Researcher: The target is a YggS family pyridoxal phosphate-dependent enzyme from Pseudomonadota.

Target sequence: MSTLGHRNFAENKIQEAVNKINQLTDITDLCWHFIGSIQSNKCRDIAHHFDWVHSVDRIKIARRLSEMRPLDRAPLNVLLQVNLQGENTKSGVDPATLENLAREVAGFPNIQLRGLMAIPEPEHAFDVQRQIFGALRTMQSLLNKKGFDLDVLSMGMTGDMRAAIAEGATHVRVGTAIFGPRAYPDTSPAR

Starting minibinder: EIDKLVKAIEANLKLLKEDGVIGDEEFIFILNPKILKKKFEEAANKMKSPEKKKEMKKYIDENF

Modeller: All structures and outcomes here are computed predictions, and none comes from an assay.

Researcher: What does F27L do in the binder's strand?

Modeller: F27 rests against target T176 and forms a backbone hydrogen bond with V174. The variant is far inferior by the score, with no reliable placement on the target. Leucine keeps the backbone groups, so the aromatic ring probably matters, perhaps by supporting the strand.

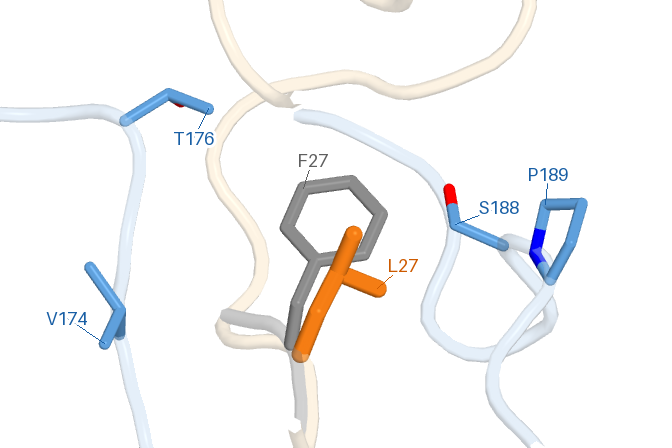
F27L beside target V174 and T176, with the old side chain gray, the new one orange and target residues blue. These views use one predicted model apiece and draw its polar contacts as dashes; the text follows the consensus of the predictions, so the two can differ.

Researcher: What about V6W/D24R/L31H?

Modeller: V6, in the first helix, meets target M161 and R162, and loop residue D24 touches A177. L31 lies against target I165, A169 and V172 and pairs with the T170 backbone. By the score this is far inferior, and the pose is uncertain. Bulk at 6 or polarity at 31 could spoil the hydrophobic fit, but no edit is isolated.

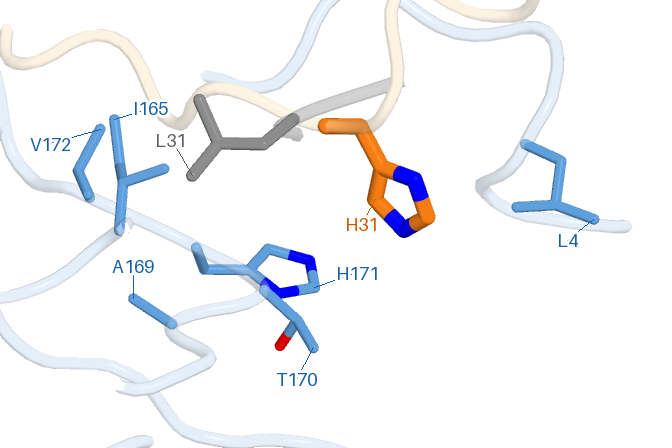
L31H near target I165, A169, T170 and V172.

Researcher: And V21M, in the loop after the first helix?

Modeller: V21 has no consistent target contact. The edit is inferior by the score. The pose moves and methionine only grazes target R7, which leaves the decline unexplained.

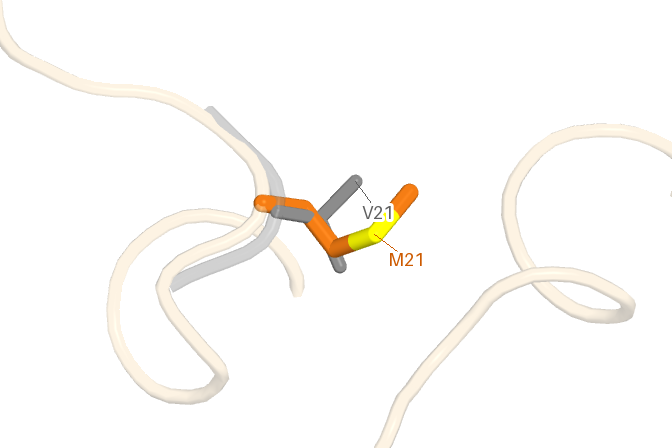
V21M, with the old binder overlaid on the new pose.

Researcher: How does E25W fare in that loop?

Modeller: E25 hydrogen-bonds to target T176 through its backbone. Tryptophan proves inferior by the score. It keeps those bonds and reaches target L24, but the pose shifts and binder K17 loses its bond to the G180 backbone. The large ring may push the loop out of place.

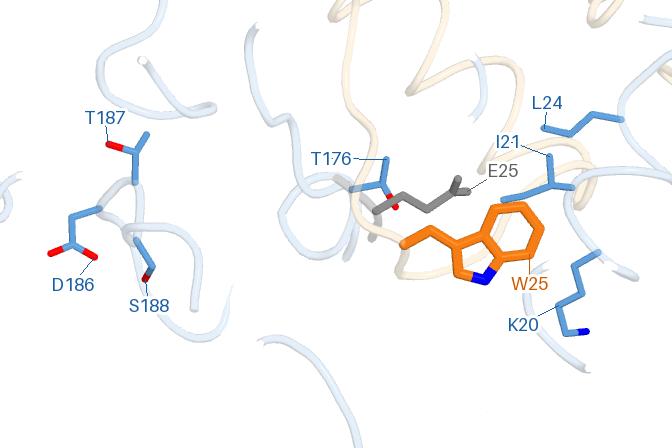
E25W near target K20, L24 and T176.

Researcher: What happens with K39T?

Modeller: K39, in the second helix, makes no lasting contact with the target. This variant is superior by the score and becomes the parent sequence. In a shifted pose, binder T39 and F27 touch target L4, V21 meets T3, and I28 gains a backbone bond to N8. Binder I28 leaves H54 and K17 loses its G180 bond, while E42 moves clear of the like-charged target D29. The shorter, uncharged side chain may let the target's N-terminal segment approach.

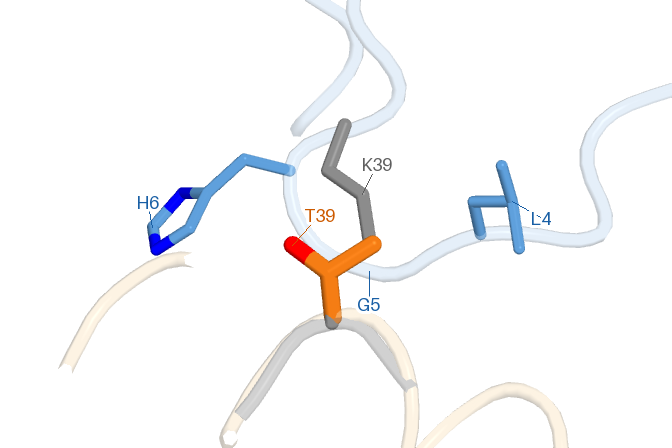
K39T near target L4, G5 and H6, with the old binder overlaid on the new pose.

Researcher: Does K7R change anything?

Modeller: K7 sits in the first helix without a steady target partner. The variant is level with the parent sequence by the score, so lysine stays. Arginine finds no partner either. Several contacts with the target's N-terminus vanish as others appear, suggesting that they are not individually essential.

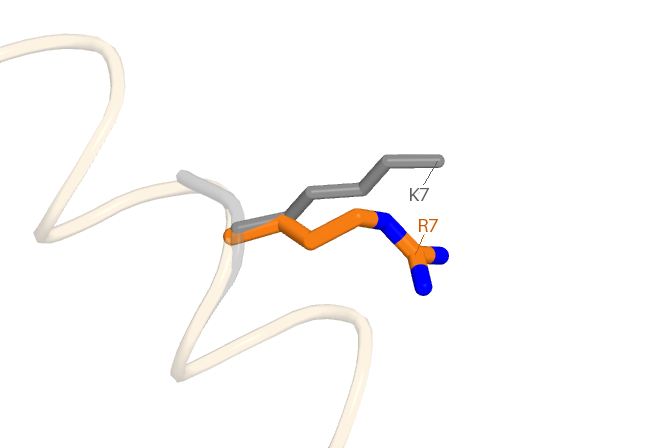
K7R, with the old binder overlaid on the new pose.

Researcher: What about E26Y/F27N/L31R?

Modeller: E26, on the strand, only skims the target around I35 and R173. F27 touches target L4 and T176 and pairs with V174, while L31 occupies the patch around I165. The combination is far inferior by the score, and no dependable pose emerges. Making two hydrophobic contacts polar is a plausible cause, and F27L already suggests that 27 is sensitive, but the edits cannot be separated.

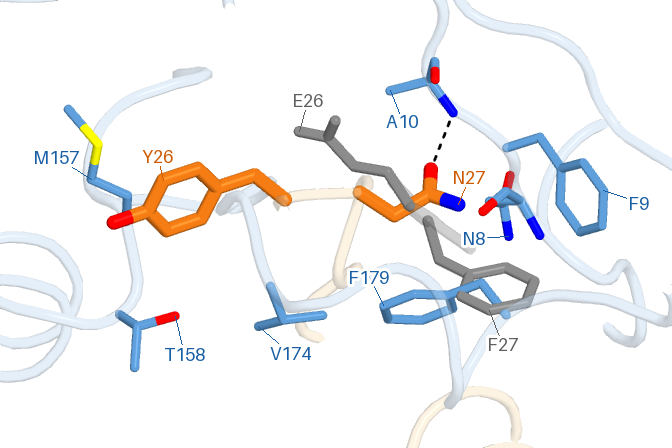
F27N and E26Y near target N8, A10, V174 and F179.

Researcher: And E10L, in the first helix?

Modeller: E10 lies against target F179. By the score leucine is superior, and it enters the parent sequence. L10 contacts both target M161 and F179, although a few contacts elsewhere go, including the bond from binder I28 to N8. A nonpolar side chain probably suits these greasy neighbours better than a carboxylate, which is costly to shield from water.

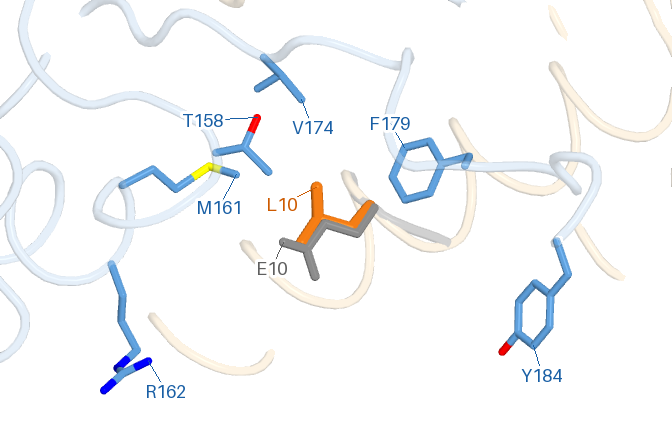
E10L near target M161, V174 and F179.

Researcher: What does E25D do?

Modeller: In this parent sequence, E25 has a salt bridge to target R7 as well as its backbone bonds to T176. The result is comparable by the score and is not kept. Aspartate loses the bridge but retains the backbone bonds, so that bridge appears dispensable.

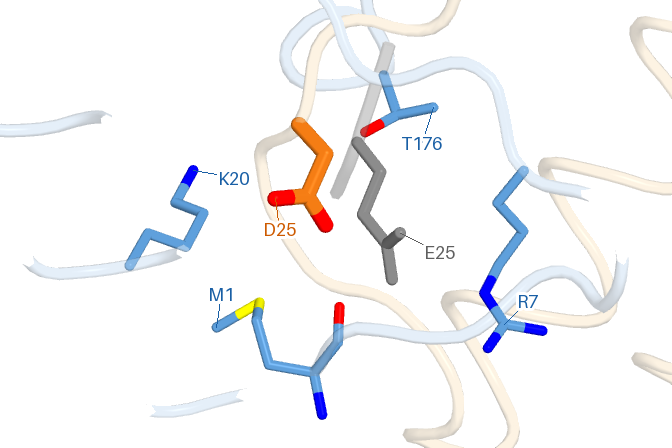
E25D near target R7, K20 and T176.

Researcher: And the charge reversal K38E?

Modeller: K38, in the second helix, has no regular target contact here. The two designs are about equal by the score, and the parent sequence stands. Glutamate also stays unengaged, which probably explains why the charge matters little.

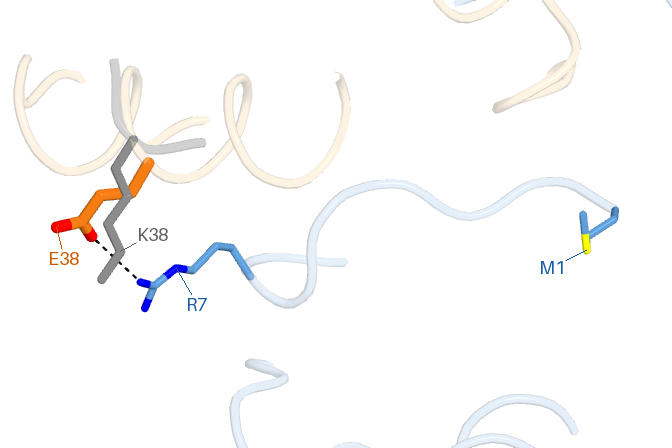
K38E with target M1 and R7.

Researcher: How does I2L/K17R/E26Q compare?

Modeller: In the first helix, I2 sits against target R162, I165 and A166, while K17 touches T176 and F179 and hydrogen-bonds to their backbones. E26 only brushes the target. Together the edits are far inferior by the score. Binder L2 keeps the same partners and Q26 remains marginal. R17 adds a bond to the G180 backbone but also comes against target R182. Repulsion between these arginines may contribute, though no edit can be singled out.

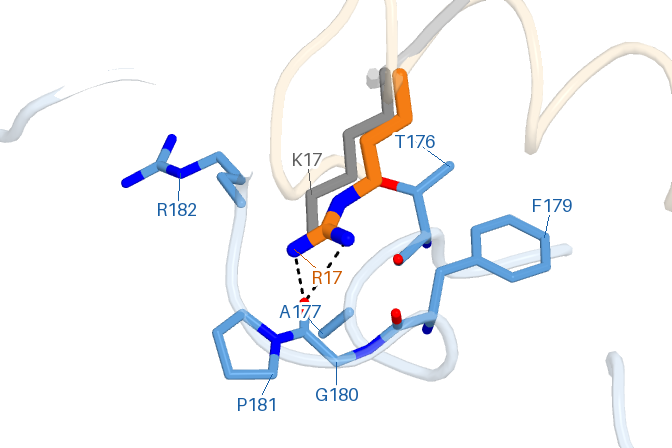
K17R near target T176, F179, G180 and R182.

Researcher: What about L5E, in the same helix?

Modeller: L5 just grazes target I165. Glutamate is inferior by the score. Its contact is equally faint, so the interface offers little explanation, though leucine may help hold the binder's own fold together.

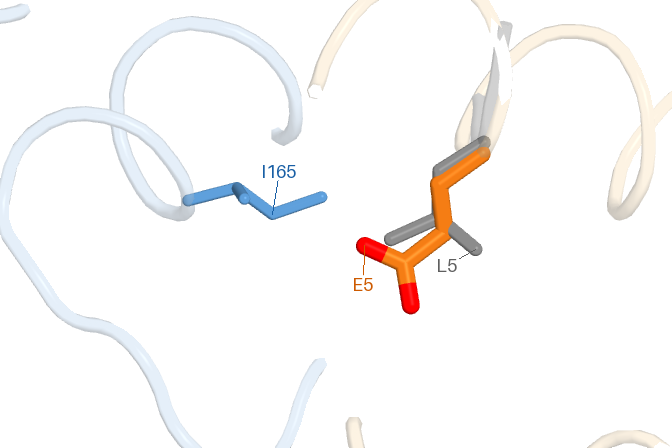
L5E beside target I165.

Researcher: What comes of E25D/I30P/E55Y?

Modeller: E25 bridges to target R7 and bonds to T176. I30, at the strand's end, touches target H171, and E55, in the third helix, has no steady target contact. This variant is superior by the score, and all three edits join the parent sequence. The pose shifts, with binder D25 keeping its backbone bonds and bridging to target K20, and E26 bridging to R173. P30 still touches H171, and Y55 finds no partner. E25D alone makes little difference, so the gain presumably needs at least one of the others. Proline might stiffen the end of the strand.

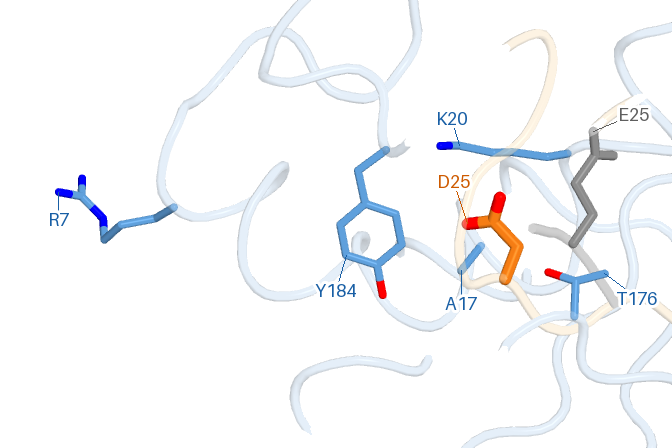
E25D near target R7, K20 and T176.

Researcher: And D24L, next door?

Modeller: D24 rests on target A177. By the score, the variant is inferior. Leucine touches A177 too, but the pose moves, and binder L13 leaves T176 while Y55 reaches R191. Aspartate may be better at shaping this loop.

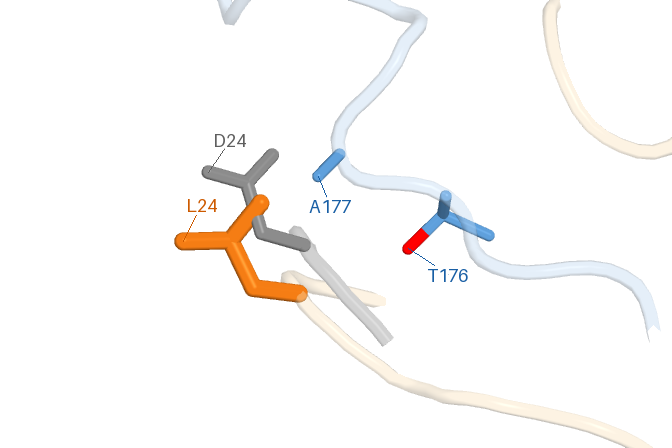
D24L near target T176 and A177, with the old binder overlaid on the new pose.

Researcher: What does K48P do?

Modeller: K48 lies in a loop with no persistent target contact. The edit is neutral by the score and is not carried forward. Proline makes no contact either. The pose shifts and binder E26 loses its bridge to target R173, so that bridge seems optional.

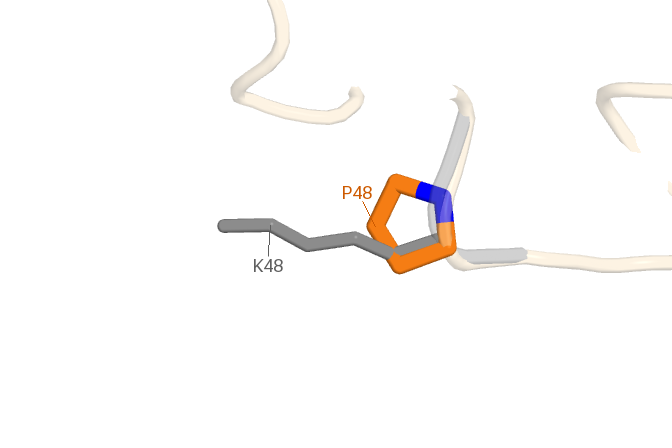
K48P, with the old binder overlaid on the new pose.

Researcher: Which design is best overall?

Modeller: It carries E10L/E25D/I30P/K39T/E55Y. It is far superior to the start by the score, and its interface is predicted with confidence.

Final sequence: EIDKLVKAILANLKLLKEDGVIGDDEFIFPLNPKILKKTFEEAANKMKSPEKKKYMKKYIDENF

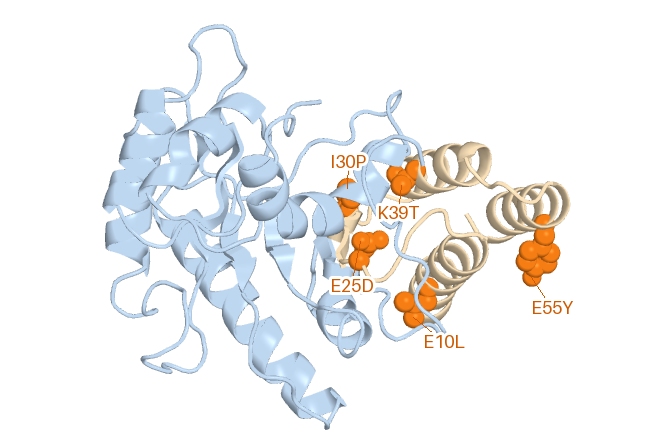
The final complex, with the target pale blue, the binder pale orange and side chains that differ from the start as orange spheres.

Researcher: What does this target want from a binder?

Modeller: The predictions favor a strand paired with the target's backbone, with binder F27 bonding to V174, F29 to V172 and L31 to T170. Its side chains are largely hydrophobic: phenylalanine at 27, I28 against target H33, I35 and H54, and L31 by I165. Even leucine falls short at 27, while the evidence against polar residues at 31 comes only from combined edits.

Alongside, they favor a helix laying nonpolar I2, V6, L10 and L13 across target I165, M161, V174 and F179, with the clearest evidence for leucine over glutamate at 10. Binder D3 pairs with target R162, and K17 reaches the backbone of T176 and F179.

In the loop, the backbones of binder residues 23 and 25 hold target T176, and either acidic residue serves at 25. Threonine is preferred to lysine at 39, although its contact with L4 is absent from the final model. The predictions argue against methionine at 21, leucine at 24, tryptophan at 25 and glutamate at 5, and more tentatively against an arginine close to target R182.